# Minibinder mutations against a single-stranded DNA-binding protein

The binder covers a surface made mostly of β-strands on the single-stranded DNA-binding protein of Candidatus Saccharibacteria. This surface offers backbone for strand pairing, a hydrophobic patch bordered by charged residues, and several aromatic side chains. All structures and binding changes described here are computational predictions, not measurements.

Target sequence: MARGFSKAIITGNVVRDPELRATSGGTQVCSFSVAVNYNYVQNGEKKEQVSYINCSAWGKAGEVIAQYAKKGTGILVSGRLSQRAFEDKTGAKRSATEIVVEDFNFLGGASEGSSSRSFASSSNDESADIIPDDIPDEPIDLSEVPF

Starting minibinder, 88 residues: GPPPRLLTVDQMDRRLMRLMAEYRADATVVLPADEDGILTVTLPKPGGRRKRFVSDEPDAVMPERDFEAFERELERFMLEQIRLARAQ

The predicted pose of the binder on its target:
């Protein structure tokens, strides 16, 4: 018997000040992205690759993140992966993956030192309303991450 | 021998959050399950290997022994990230 689930846990730094918005139904959602650096050596040279991981936090989690996180804030995010298909401006089929936040911790880097401000948030089904105008240029696809 | 203790997704999540917060190294861990309930734990690096863990439990569990091996791999990965970030 097959059961589907997904969980992603990331650590990195918030890309820009998170934005809190309300859906048409009045539910609060915070959209933000996390920069995750990967350092490696290739041909004797140190190299760095950065992944930008889109996140959405609903309800109270979204309010707290929007209130306390800002550009550069260190953050740990744990949540489920949500993937949607879409067609870009050129007509090519694309997919976008984001983490729907279930738990998080601030790791410092912007205003406060690390704190264990974690709480669960699972109060919403309406992820289709979560994309504000200020989203980074392209969605980040977690399936690109090597293993 | 006795059957290995199994960890649930929530137990794995808690332990990974604690471990990853401790090192403050940038990292990504993904716990996908496929249609057969097989858990794949992925480390984000070029040329890295996927670690497959087979579970026949309905709640996407993993033997604790296998998860502990992954935790050690993740710790080594995060230490290397710190070392490389400090180089130069």
């Amino acid at each position: 018997m097959a059961r589907g689930f997904s969980k992603a846990i990331i650590t990195g730094n918030v890309v820009r000040d998170p934005e809190l918005r309300a859906t048409s139904g009045g539910t609060q959602v915070c959209s933000f992205s996390v920069a995750v650096n990967y350092n490696y050596v290739q041909n004797g040279e140190k190299k760095e690759q950065v992944s930008y991981i889109n996140c959405s936090a609903w309800g109270k989690a979204g309010e707290v993140i929007a209130q306390y996180a800002k550009k550069g804030t260190g953050i740990l995010v744990s949540g489920r992966l949500s993937q949607r298909a879409f067609e870009d401006k050129t007509g090519a089929k694309r997919s976008a993956t984001e983490i729907v936040v279930e738990d998080f911790n601030f790791l410092g880097g912007a205003s406060e030192g690390s704190s264990s401000r974690s709480f669960a948030s699972s109060s919403n089904d309406e992820s289709a309303d979560i994309i504000p105008d200020d989203i980074p240029d392209e969605p980040i696809d977690l399936s690109e991450v090597p293993f | 021998g006795p059957p290995p203790r199994l960890l649930t997704v929530d137990q794995m999540d808690r332990r990974l959050m604690r471990l990853m917060a401790e090192y403050r190294a940038d990292a990504t861990v993904v716990l996908p399950a496929d249609e057969d309930g097989i858990l794949t734990v992925t480390l984000p690096k070029p040329g890295g290997r996927r670690k497959r863990f087979v579970s026949d439990e309905p709640d996407a569990v993993m033997p604790e022994r296998d998860f502990e091996a992954f935790e050690r791999e993740l710790e080594r990965f995060m230490l290397e990230q710190i070392r490389l970030a400090r180089a130069q």

The binder's first strand pairs with the target backbone at Lys7, Ile9 and Thr11. Its first helix lies across the same strand and reaches target Leu76, Ser78 and Asp103, while its second helix meets target Tyr38 and Asn39. Each variant is made from the best design so far and compared with it.

## Asp26Met

Asp26Met ranks far lower than the starting design. In a binder loop, Asp26 rests against target Val36 and Asn37 and hydrogen-bonds to Asn37, including its backbone. Methionine lacks the carboxylate for these bonds, which may be why the variant has no reliable bound arrangement.

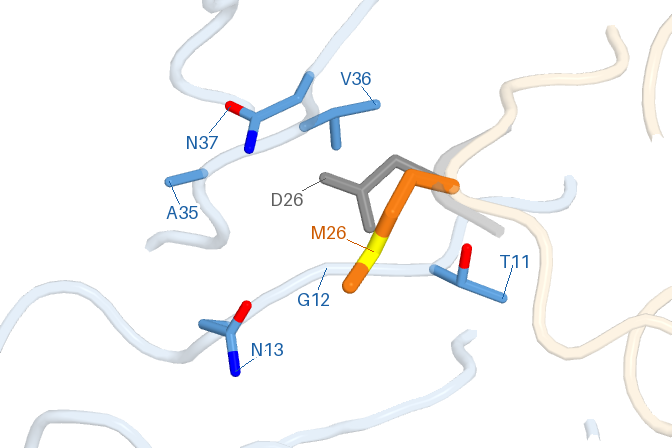
Asp26Met, with the old side chain in gray, the new one in orange and target residues, including Val36 and Asn37, in blue. The close-ups each come from a single predicted structure, whose polar contacts are dashed; the text goes by what most predictions agree on, which may be fewer bonds.

## Asp34Tyr

Asp34Tyr is predicted to weaken binding greatly. Asp34, in the binder's first strand, has no consistent target partner, yet the variant cannot be placed with confidence. The contacts do not explain the loss.

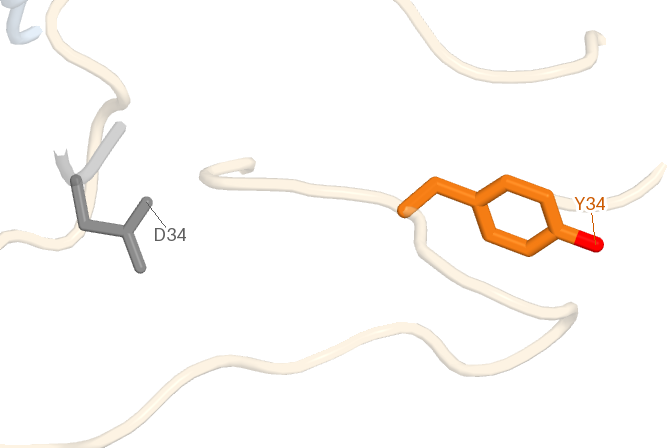
Asp34Tyr overlaid on the earlier pose, with no target residue near enough to draw.

## Leu43Ala

With Leu43Ala, the modelled interface deteriorates sharply. Leu43, in the binder's second strand, only grazes target Phe147, but trimming it leaves the docking uncertain. The leucine may support the binder's own fold.

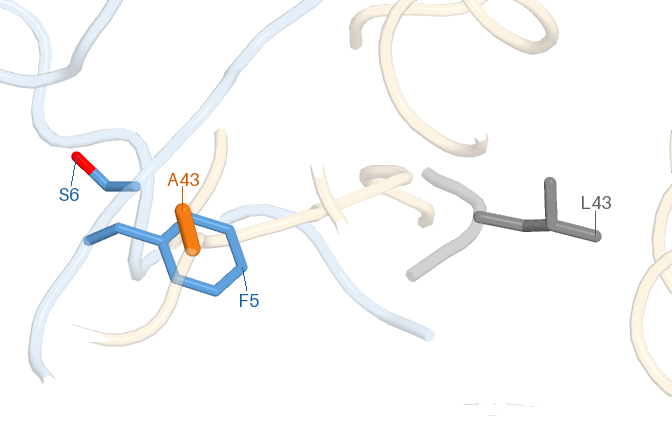
Leu43Ala overlaid on the earlier pose, near target Phe5 and Ser6.

## Leu16Tyr

Leu16Tyr is much less likely to bind, by the model. Leu16 extends from the binder's first helix onto target Ile9, whereas the tyrosine variant finds no dependable position. A larger ring with a polar tip may fit poorly in a space suited to leucine.

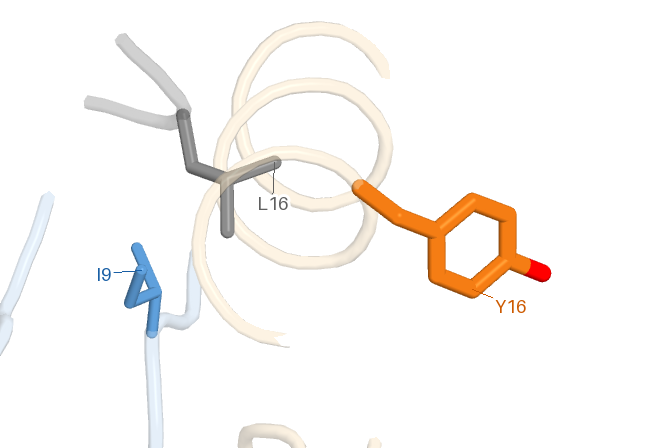
Leu16Tyr overlaid on the earlier pose, beside target Ile9.

## Phe77Leu

Phe77Leu ranks far lower. Phe77, in the binder's second helix, lies against target Tyr38, and with leucine the complex becomes uncertain. Both side chains are hydrophobic, so the ring's size or flat face probably matters.

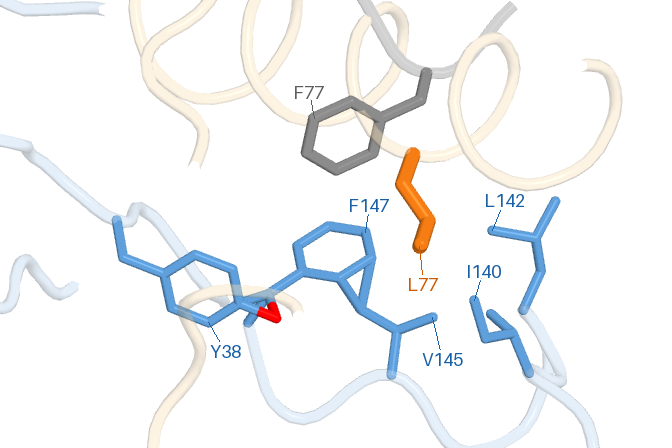
Phe77Leu with target Tyr38, Leu142, Val145 and Phe147.

## Ala21Leu

Ala21Leu improves the modelled interface greatly and is carried forward. Ala21, in the binder's first helix, scarcely reaches target Leu76 and Leu107, while leucine settles against Leu76 and Asn105. The larger hydrophobic side chain probably fills spare room over the target's strands. The binder also shifts, and its Lys45 loses contact with target Tyr38.

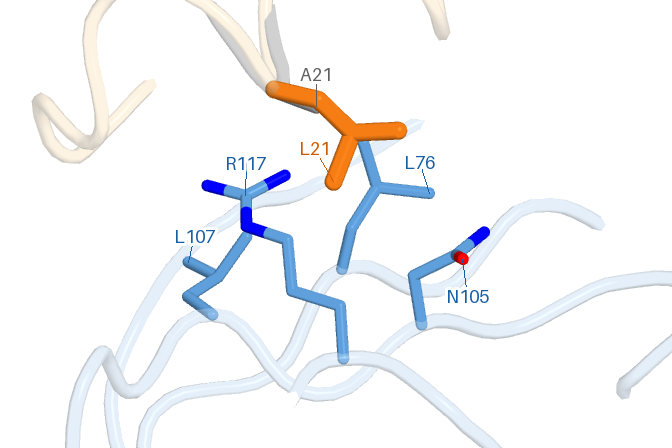
Ala21Leu with target Leu76, Asn105 and Leu107.

## Asp26Leu

Added to the Ala21Leu design, Asp26Leu ranks far lower. The loop aspartate's contacts with target Val36 and Asn37 give way to an uncertain complex. Leucine is branched like aspartate but its side chain cannot hydrogen-bond, again suggesting a need for the carboxylate.

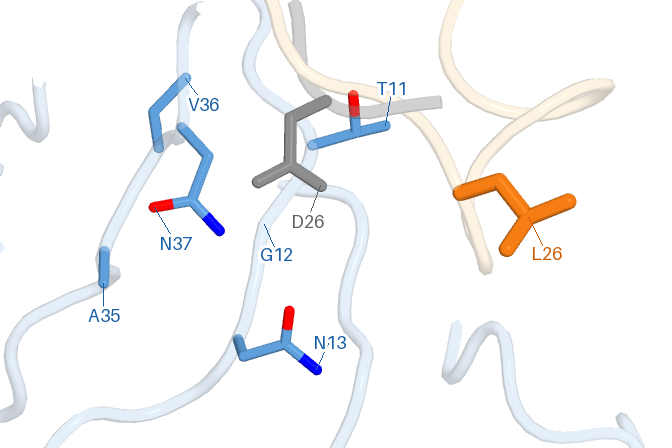
Asp26Leu overlaid on the earlier pose, near target Thr11, Val36 and Asn37.

## Leu16Met

Predicted binding weakens markedly with Leu16Met. Methionine keeps the helix's contact with target Ile9, but the binder moves, and its Met17 gains target Ile9 while leaving Asp103. Leucine's compact, branched shape may seat this helix better than either a flexible chain or a ring.

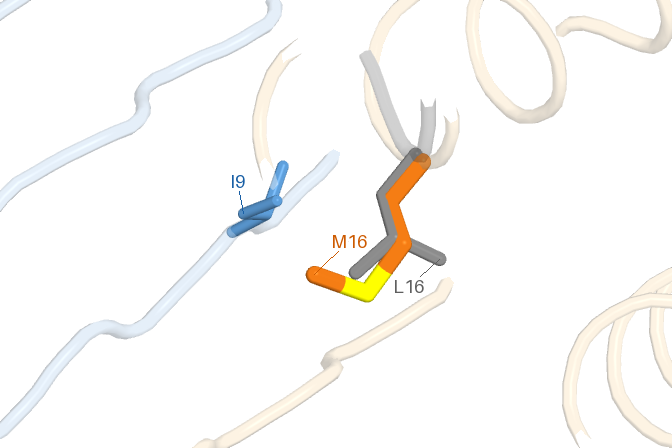
Leu16Met beside target Ile9, with the old binder overlaid on the new pose.

## Ala27Gln

By the model, Ala27Gln makes binding far less likely. Ala27, in the binder's first strand, hydrogen-bonds through its backbone to target Thr11, and the glutamine variant has no reliable placement. Such close pairing may leave little room for a long side chain.

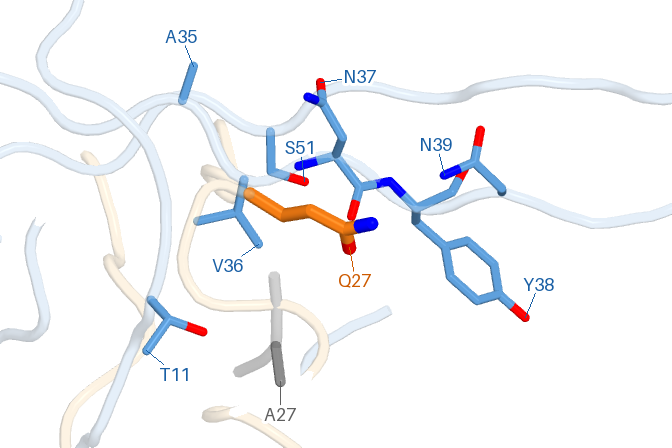
Ala27Gln overlaid on the earlier pose, near target Thr11, Val36, Asn37 and Tyr38.

## Arg52Glu

Arg52Glu ranks much lower. Arg52, in the binder's third strand, touches target Val145, while glutamate has no lasting partner. As the binder shifts, its Arg50 also leaves target Phe147, although its Met17, Leu39 and Lys45 gain target Ile9, Phe5 and Tyr38, respectively. The charge reversal may be unfavorable near the target's acidic tail.

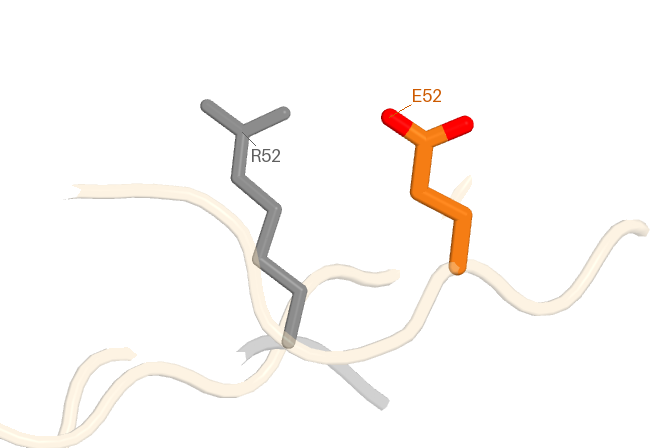
Arg52Glu with the old binder overlaid on the new pose and no target residue near enough to draw.

## Glu35Leu

The modelled interface deteriorates severely with Glu35Leu. Glu35, in a binder loop, lies against target Arg3, and the leucine variant cannot be docked with confidence. An acidic side chain plausibly suits this basic neighbor better than a hydrophobic one.

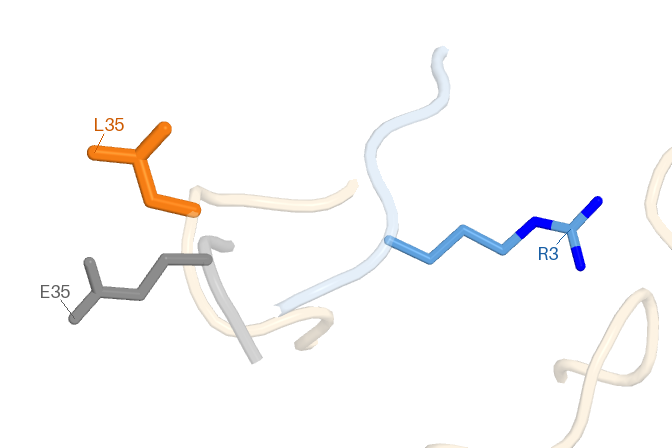
Glu35Leu beside target Arg3.

## Glu35Asp

Glu35Asp is predicted to weaken binding substantially. Aspartate keeps the charge but loses target Arg3, only brushing Met1 and Ala2. The binder shifts, and its Arg50 leaves target Phe147. Glutamate's reach therefore seems to matter as well as its charge.

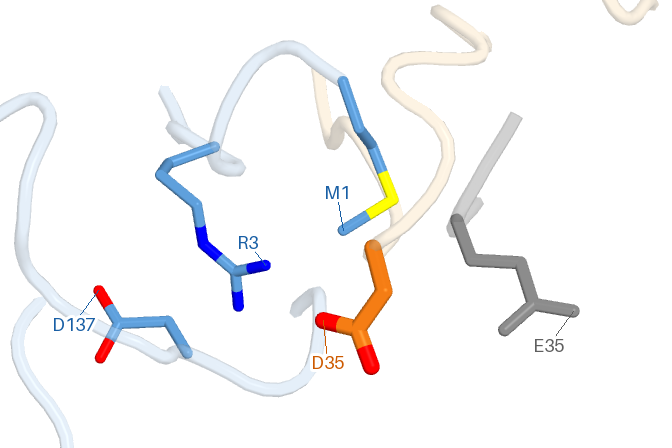
Glu35Asp with target Met1, Arg3 and Asp137.

## Asp13Glu

Asp13Glu ranks higher and joins Ala21Leu in the best design so far. In the binder's first helix, glutamate keeps the salt bridge to target Lys7 and the hydrogen bond to Ser78. The binder shifts, and both its Glu13 and Met17 gain contact with target Ile9. This added packing may outweigh the nearby negative charge, which now comes from target Glu102 as well as Asp103.

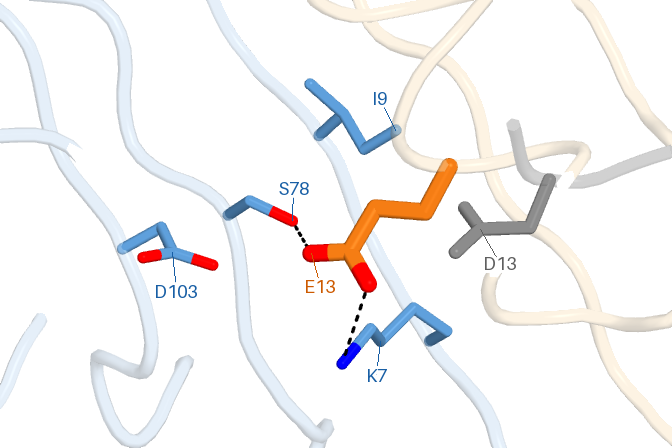
Asp13Glu with target Lys7, Ile9, Ser78 and Asp103.

## Gly48Lys

Gly48Lys is far less likely to bind, by the model. Neither residue in this binder loop holds a steady target contact, but the binder moves and its Val9 loses target Lys7. Glycine may permit a loop shape that lysine disfavors.

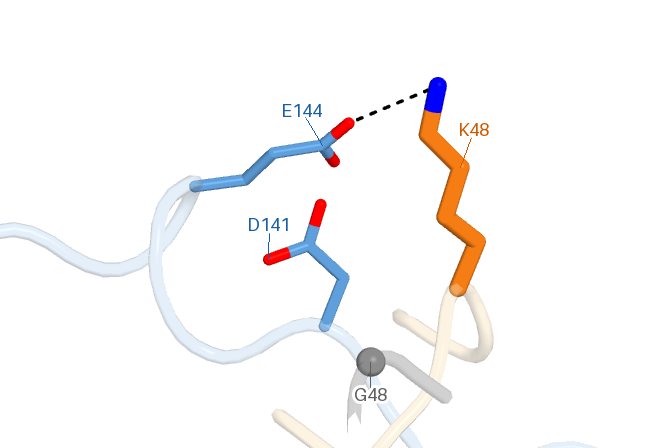
Gly48Lys near target Asp141 and Glu144, with the old binder overlaid on the new pose.

## Asp26Asn

Asp26Asn ranks far lower. Asparagine touches target Thr11 instead of Val36 and Asn37, and the hydrogen bond to the Asn37 backbone disappears. In the shifted complex, binder Val9 also loses target Lys7. Since asparagine nearly matches aspartate in size, the carboxylate itself appears important.

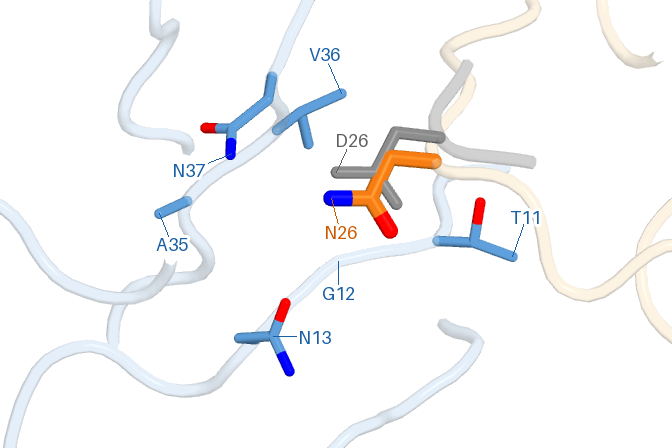
Asp26Asn with target Thr11, Val36 and Asn37.

## Pro32Glu

Pro32Glu is predicted to strengthen binding and is carried forward. Pro32, in the binder's first strand, only skims target Phe5 and Ser6, whereas glutamate lies against Ser6 and hydrogen-bonds to it. Removing proline may also let the strand pair more regularly. As the binder adjusts, its Pro46 gains target Tyr40 and its Leu31 loses packing against target Lys7.

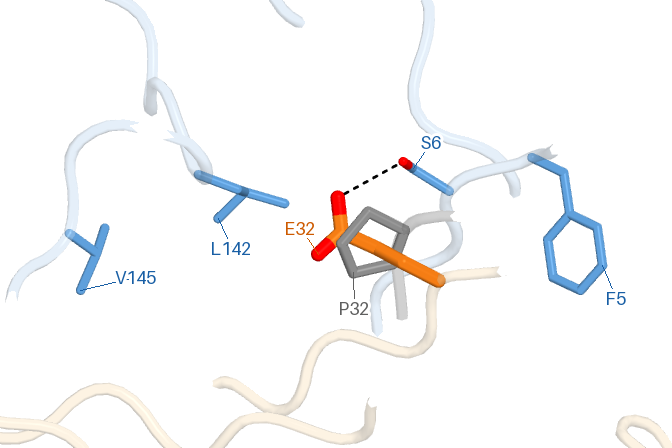
Pro32Glu with target Phe5, Ser6, Leu142 and Val145.

## Gln88Met

Gln88Met ranks about level with the best design so far and is not kept. At the binder's C-terminus, methionine turns a glancing contact with target Lys46 into a fuller one, and the binder shifts. A chain end may be too mobile for this to add much.

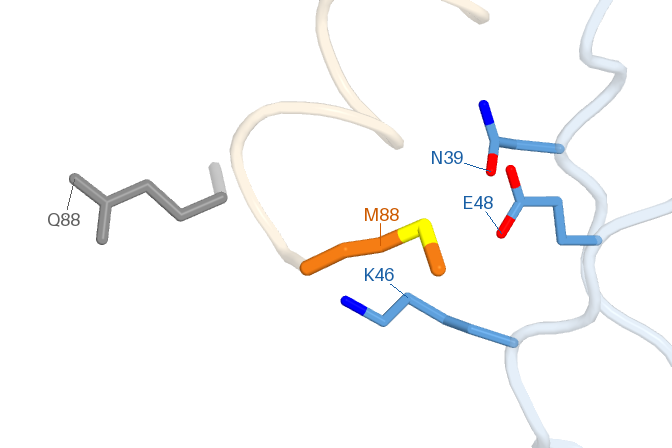
Gln88Met with target Asn39, Lys46 and Glu48.

## Val9Phe

Val9Phe leaves predicted binding essentially unchanged, so valine stays. In the binder's first helix, phenylalanine retains the contact with target Phe5 and adds Lys7. The site seems to accommodate a ring without benefiting from it.

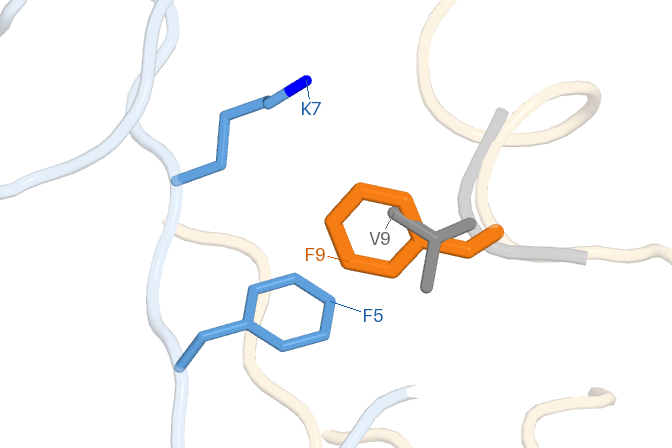
Val9Phe with target Phe5 and Lys7.

## Asp13Glu/Ala21Leu/Pro32Glu

The best design overall carries Asp13Glu/Ala21Leu/Pro32Glu. It ranks far higher than the start, and its interface is predicted with confidence.

Final sequence: GPPPRLLTVDQMERRLMRLMLEYRADATVVLEADEDGILTVTLPKPGGRRKRFVSDEPDAVMPERDFEAFERELERFMLEQIRLARAQ

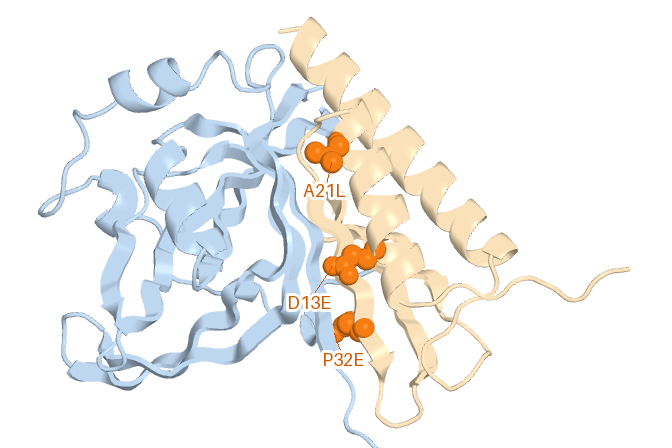
The final complex, with the target in pale blue, the binder in pale orange and the Asp13Glu/Ala21Leu/Pro32Glu side chains as orange spheres.

The predictions favor a binder strand, residues 27 to 33, paired with the target backbone from Phe5 to Thr11. Along it, they prefer a small alanine at 27 and a glutamate at 32 that hydrogen-bonds to target Ser6. Just before it, binder Asp26 bonds to the target Asn37 backbone and outranks every replacement tried.

On the binder's first helix, the preferred face is hydrophobic: Leu16, Met17 and Met20 cover target Ile9, and Leu21, the largest single gain, reaches target Leu76 and Asn105. Binder Glu13 adds a salt bridge to target Lys7, although its Ser78 and Ile9 contacts do not persist in the final model. Elsewhere, the predictions favor an aromatic ring at binder position 77 against target Tyr38 and a long acidic side chain at 35.

They disfavor reshaping binder Leu16, lengthening Ala27 to glutamine or reversing the charge of Arg52, and extra bulk at binder positions 9 and 88 brings no clear gain. Sparse contact does not make a position free to change: binder Asp34, Leu43 and Gly48 touch the target little or not at all, yet the mutation tried at each greatly weakens predicted binding.